Designing an antibody Fv against dihydrodipicolinate reductase

The target is dihydrodipicolinate reductase: MKNAFVGGLLAIMSAAPAAAQDYRPVTDKAEFLSLLAGKNLSNRLYAVNLAVSPDGTIAGTGAGWDITGTWSWQDGFFCREMSWGGDPIPYNCQLVEVAGNDMRFTIDQGAGDSASFRLR

The starting Fv: VH: QVQLVQSGAEVKKPGASVKVSCKASGYTFTSNSINWVRQAPGQGLEWMGWIYPKNGDTNYAQKVQGRVTMTADTSTSTAYMDLRSLRSDDTAVYYCARPVIKPSPGNPPVWGQGTTVTVSS VL: DIVMTQTPLSLSVTPGQPASISCKSSQSLKLGDMPMLLYWYLQKPGQPPQLLIYKVSDRYSGVPDRFSGSGSGTDFTLKISRVEAEDVGIYYCMQLFAIPFTFGQGTKVEIK

Co-folded model of the target and the binder:
């Protein structure tokens, strides 16, 4: 009986993680590029630093290894594939969201796991 | 064949410096970082930092920040770790290492043979 | 810093019996769909560490299939299905994902 009743009606009182940041979707390619202009995607905890270029390339580093890849904008999603130190990261289309200088990418068109990066 | 060959053992007094070399062969030296890991007698492994030879970028563990300089000479495919202001608790075997995200025949993980540094008064 | 906590720190095993080593990280090693860089090493006396398992569960070339890795997020396990004399040494987990890179404390495996 420990979780059955607490999870139901009292779920409103549980943490609202989606409301912790004022993230908004970025579905327009031109807006995406405008937000990126002159900035890289970085995550200090993982030493990831990526340049996403308007020509459809991705270049950067993570954990002391090269990251290379390609991207395109498809139906409002950021779709990319990459190689990390020779290890393929397969093609995936991601929901892009922004909150101030933070950009969040959610795999499987928003249905999957997320990764957040600082625009710098 | 991919190898990392390190310089020989060193005995130092407190306050001195040591510079350990790590010569790489059998792969493109600039393709990935060289990591430095040390192990005090009877203790576990401690990561000290890495250098990315392509552009000279480094990252150092907080414990050695300010006392360590890691460099790479791409013309000789050699990485160096210079540890200054030595203390007795810097006594350790120092390894250079080439970890990989995904090993392959052309991209194997490699550790150097280790360099013993003894700091004693 | 990500703290990697191994248990047990010492393990004495009758030959042919299984062994299991736990490695727990102080924070998740997940970042989107990128691989989890959790690695297992064996260090035999007088030798540098040698790679056994990369990316949580992938065996390095030449590692016997009695070694297996599993886990996700913060909880990872190395299992040896039947310990042999050549498996004696100190086992380390390592995260290669966030600076500073960190090792577990090591698990000494001995034959009794």

All structures here are models of the Fv with its target, and every binding outcome is predicted from them rather than measured.

Light M34D (numbering runs sequentially along each chain) is a far poorer predicted binder than the starting design, which remains the baseline. The methionine, in CDR-L1, rests against target W84 and I89, whereas the aspartate variant cannot be placed on the target with confidence. A short, charged side chain probably suits this hydrophobic patch badly.

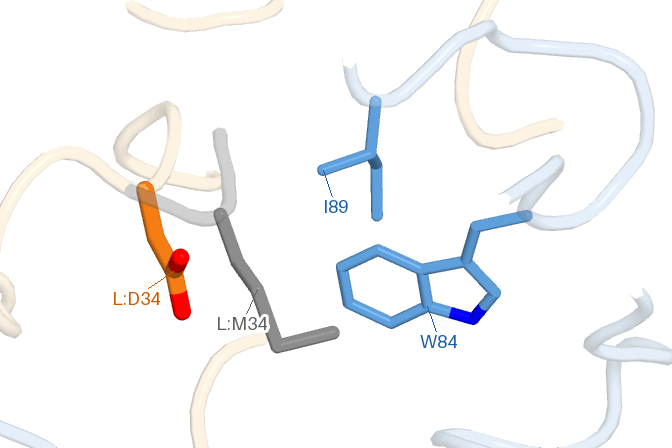
Light M34D laid onto the earlier design's pose, with the old side chain in gray, the new one in orange, and target W84 and I89 in blue. Each close-up shows one of several predicted models, with close polar atoms joined by dashes; the text follows the consensus of the predictions, so the two can differ.

Heavy K54H scores about level with the baseline and is not kept. The CDR-H2 lysine forms a salt bridge with target D66, while histidine finds no lasting partner. Elsewhere, contacts around target W65 rearrange and light G32 gains a backbone hydrogen bond with target S114. The salt bridge appears dispensable, or these shifts offset its loss.

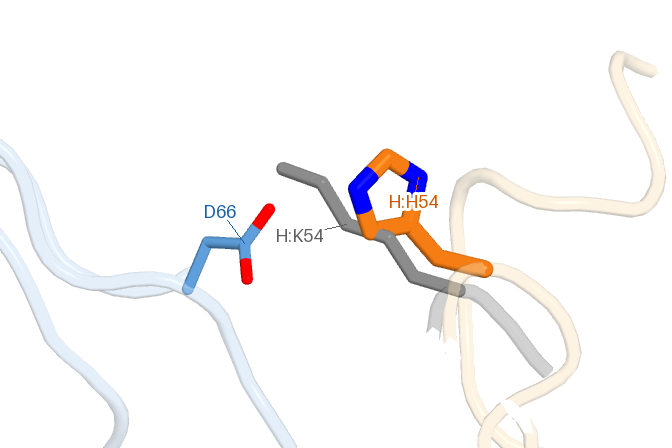
Heavy K54H beside target D66.

With light G32M, the modelled interface improves, and the variant becomes the baseline. Glycine at this CDR-L1 position only grazes target D113 and S114, but methionine lies against F105, I107, S114 and A115. Covering that largely nonpolar surface is the likely benefit. Other gains include a backbone hydrogen bond between light I99 and target L45.

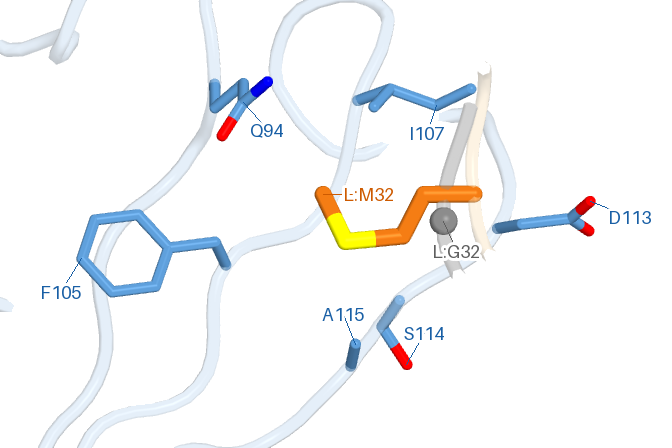
Light G32M among target Q94, F105, I107, D113, S114 and A115.

Light D33V makes predicted binding much weaker and is dropped. The CDR-L1 aspartate forms a salt bridge with target R80 and touches I107; with valine, no reliable binding arrangement emerges. Valine could offer nonpolar contact but cannot pair with arginine, which suggests that the charge helps position this loop.

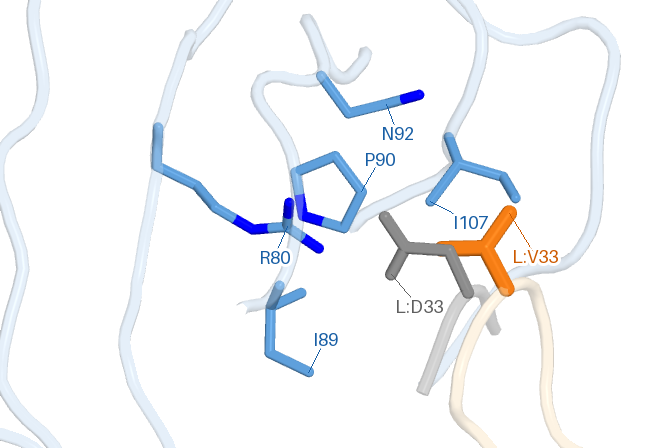
Light D33V laid onto the earlier design's pose, near target R80, I89 and I107.

Light L31F scores above the baseline and is carried forward alongside light G32M. Leucine in this CDR-L1 position meets only target Y46, while phenylalanine also reaches A115 and F117. The larger ring plausibly fills the space between the target's aromatic side chains. Light L37 also gains contact with target W65, although light K55 sits less snugly against target D87.

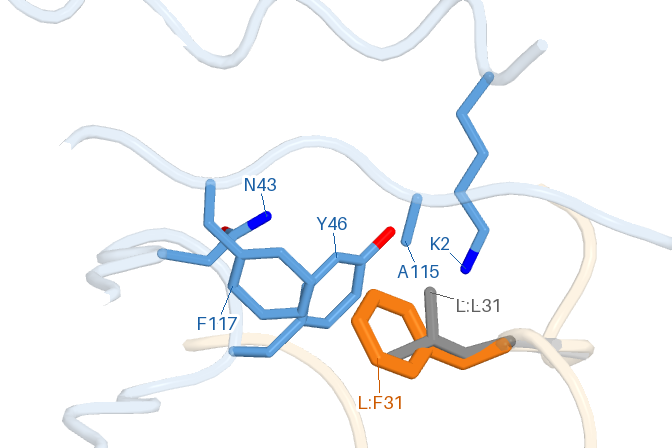
Light L31F with target N43, Y46, A115 and F117.

Heavy I101H is computed to be unfavorable, so isoleucine stays in CDR-H3. It lies against target W65, W84 and D87. Histidine keeps those neighbors, adds G85, and hydrogen bonds to D87 and the W84 backbone. Light-chain contacts shift, however, and light I99 loses its hold on target L45. The new hydrogen bonds may not repay this rearrangement and the cost of burying a polar ring.

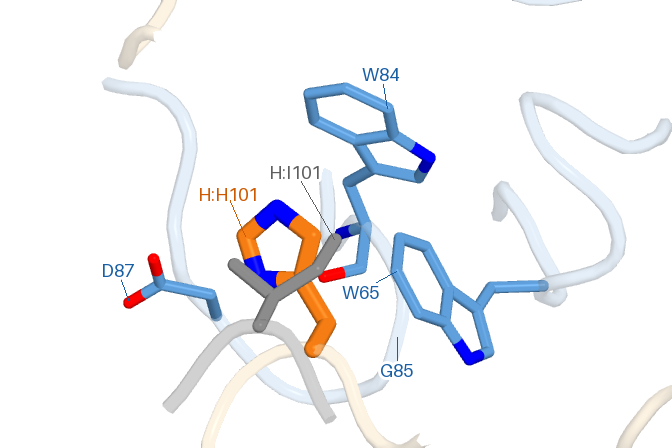
Heavy I101H with target W65, W84, G85 and D87.

Light L96V is a poorer predicted binder and is set aside. At this CDR-L3 position, both leucine and valine touch target W65, so the contacts do not explain the difference. The shorter valine may fit the tryptophan ring less closely.

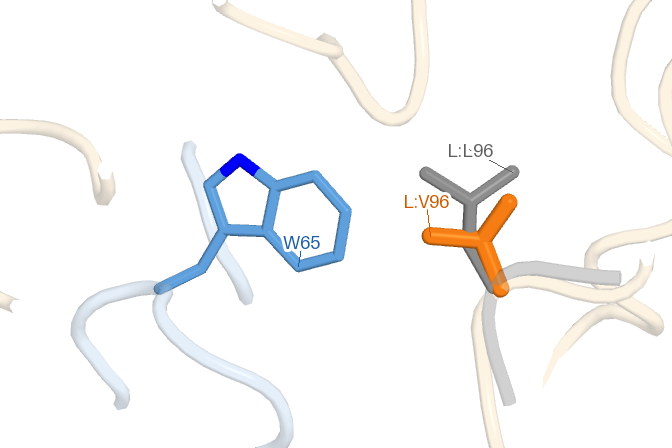
Light L96V beside target W65.

With light K55G, the modelled interface deteriorates sharply, and the baseline stands. The CDR-L2 lysine makes a salt bridge with target D87, and glycine has no side chain to replace it. Contacts also disappear between heavy W50 and target A47, light L37 and target W65, and light I99 and target L45. The lysine may help steady the wider interface.

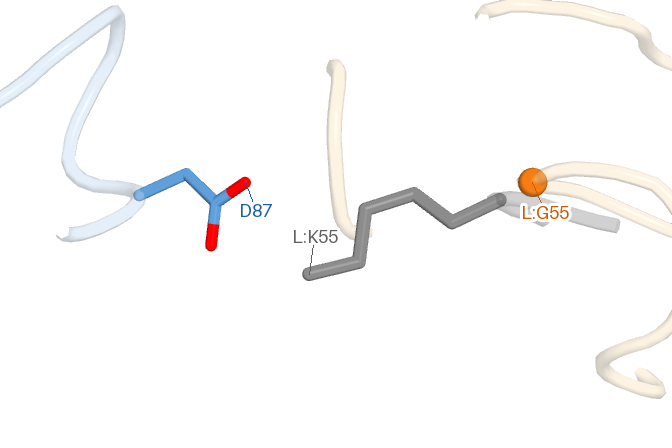
Light K55G beside target D87.

Light K55V scores far below the baseline and is discarded. Valine gives up the salt bridge and makes no persistent target contact, while light L37 and I99 again slip from target W65 and L45, respectively. Heavy K102 now pairs with target D87, but a positive charge supplied from there apparently cannot make up for the loss.

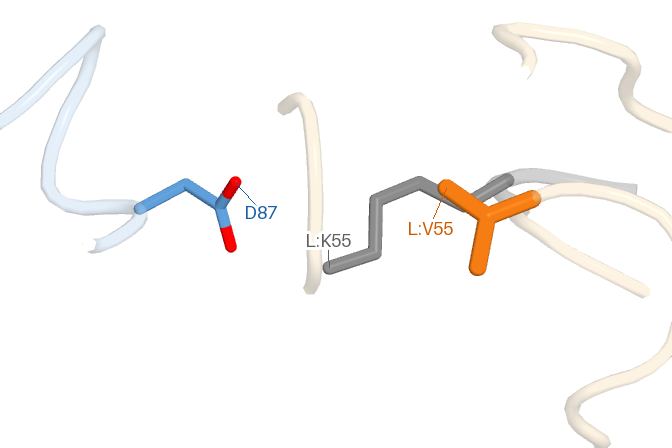
Light K55V beside target D87.

Predicted binding is weaker with light M32F, so methionine is retained. Phenylalanine keeps the contacts with target F105, I107, S114 and A115 and adds the polar Q94 and D113, while light L37 loses target W65. Touching more residues need not mean fitting better: flexible methionine may follow this surface more comfortably than a rigid ring.

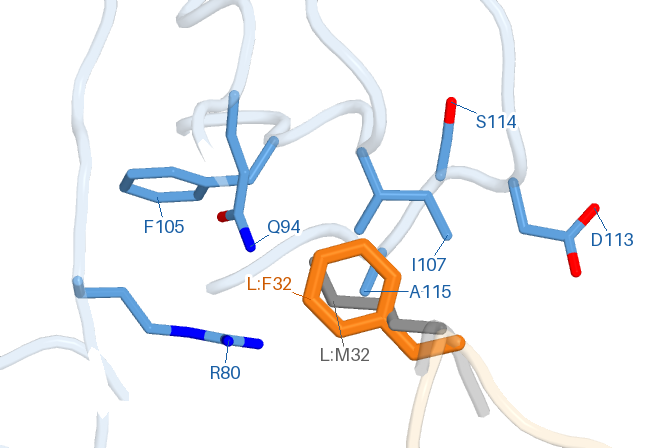
Light M32F among target Q94, F105, I107, D113, S114 and A115.

Light K55R scores below the baseline and is not adopted. Arginine preserves the salt bridge and also leans against target D87, yet light L37 and I99 lose the same contacts as with glycine and valine. The setback is smaller than with those uncharged replacements, suggesting that charge matters here and that lysine's particular shape counts too.

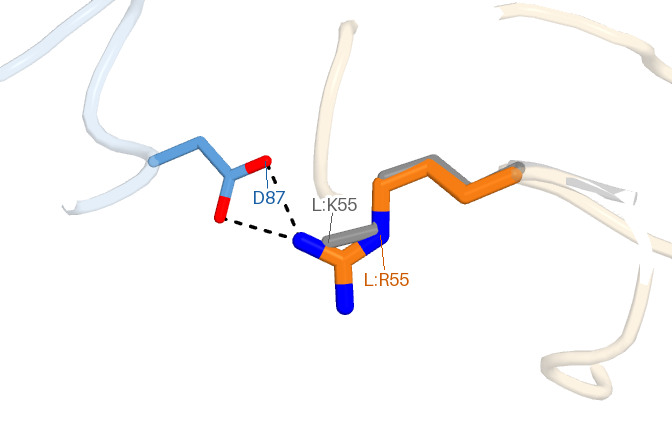
Light K55R beside target D87.

Heavy I101L weakens predicted binding, leaving the baseline unchanged. Leucine holds on to target W65 and W84 but lacks isoleucine's contact with D87. The two side chains are the same size and similarly hydrophobic, so the position of the branch is the likely difference.

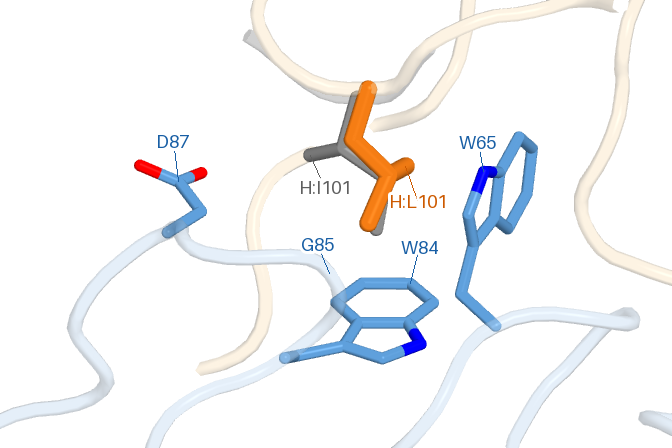
Heavy I101L with target W65, W84, G85 and D87.

Light M34F is computed to be favorable and joins light L31F+G32M in the baseline. Methionine and phenylalanine both sit against target M82, W84 and I89, so the partners alone do not explain the gain, though light F97 newly reaches target A63. A broad aromatic face may cover the patch more fully, a hydrophobic preference that would also account for the aspartate result.

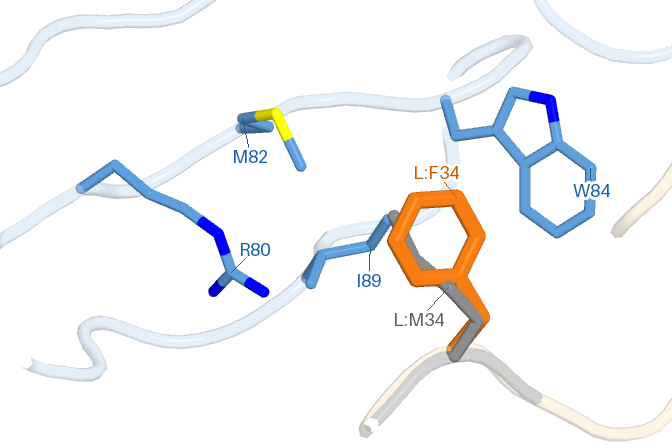
Light M34F with target R80, M82, W84 and I89.

Heavy I101V leaves predicted binding essentially unchanged, and isoleucine is kept. Valine touches the same target residues, W65, W84 and D87. Like isoleucine, and unlike leucine or histidine, it branches at the beta carbon, which supports the idea that this site selects for shape close to the backbone.

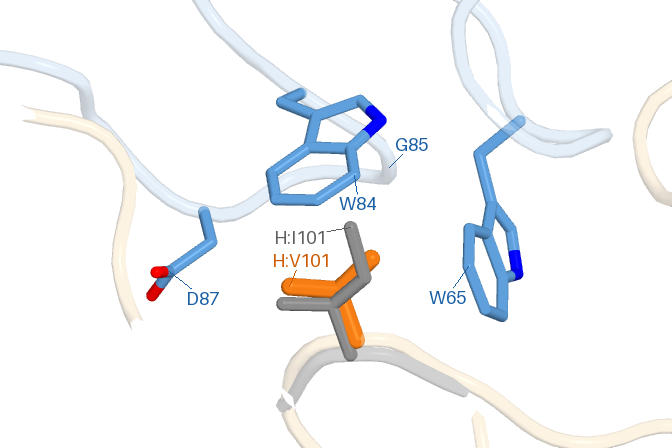
Heavy I101V with target W65, W84, G85 and D87.

Heavy S31R scores on a par with the baseline and is not carried forward. The CDR-H1 serine only brushes target D66, whereas arginine forms a salt bridge with it, and light K55 settles against target D87. Taken with heavy K54H, this suggests that a charge pair at target D66 is worth little, perhaps because water competes well there.

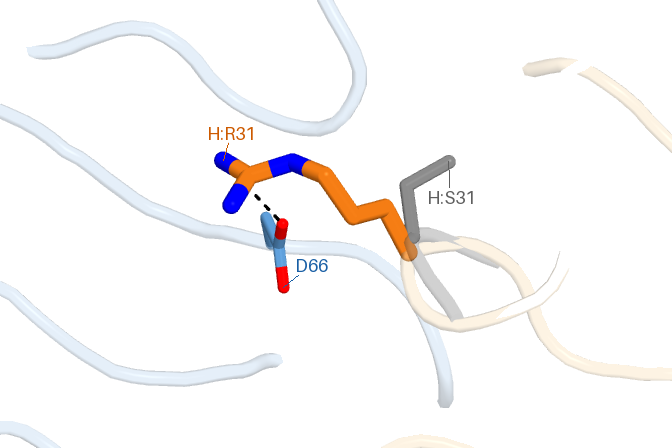
Heavy S31R beside target D66.

Heavy I101W is a much poorer predicted binder and is rejected. Tryptophan keeps target W84 and D87 and adds G85, but gives up W65. Target W65 also loses its hydrogen bond to the heavy P99 backbone and its contact with light L37, and light F97 leaves target A63. The bulky ring probably crowds a site suited to a compact side chain.

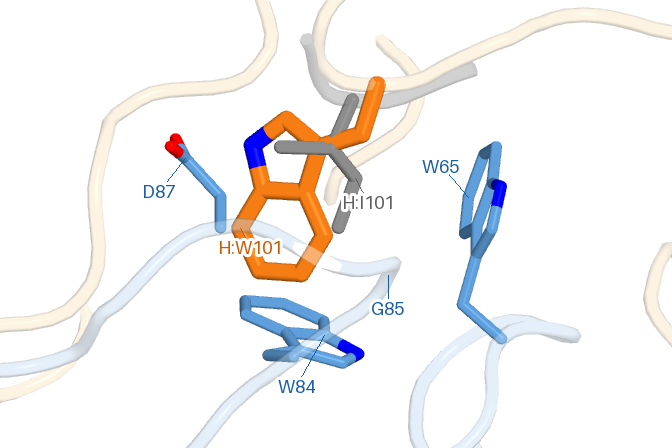
Heavy I101W with target W65, W84, G85 and D87.

The best design overall carries light L31F+G32M+M34F, all in CDR-L1. It is a far better predicted binder than the starting Fv, and its interface is modelled with confidence.

The final Fv: VH: QVQLVQSGAEVKKPGASVKVSCKASGYTFTSNSINWVRQAPGQGLEWMGWIYPKNGDTNYAQKVQGRVTMTADTSTSTAYMDLRSLRSDDTAVYYCARPVIKPSPGNPPVWGQGTTVTVSS VL: DIVMTQTPLSLSVTPGQPASISCKSSQSLKFMDFPMLLYWYLQKPGQPPQLLIYKVSDRYSGVPDRFSGSGSGTDFTLKISRVEAEDVGIYYCMQLFAIPFTFGQGTKVEIK

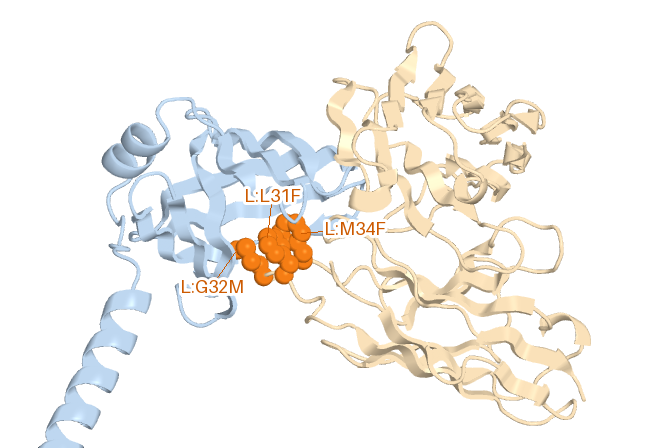
The whole final complex, with the target in pale blue, the binder in pale orange, and the side chains of light L31F+G32M+M34F as orange spheres.

Against this target, the predictions favor a CDR-L1 with sizable hydrophobic side chains around a retained aspartate. Phenylalanine suits light 31, against target Y46, A115 and F117, and light 34, against target M82, W84 and I89. At light 32, methionine covers the surface around target F105 and I107 and is preferred to both glycine and phenylalanine. The charge pairs to preserve are light D33 with target R80 and light K55 with target D87, while a salt bridge to target D66 appears optional.

Around target W65 and W84, the models favor a compact, beta-branched isoleucine or valine at heavy 101, and leucine over valine at light 96. Heavy S33, W50 and Y52 surround target G64, and light F97, A98 and I99 meet target Y46, though their side-chain preferences are untested. The predictions argue most strongly against aspartate at light 34, loss of the charge at light 33 or 55, and tryptophan's bulk at heavy 101, and they disfavor even the conservative replacements light K55R and heavy I101L.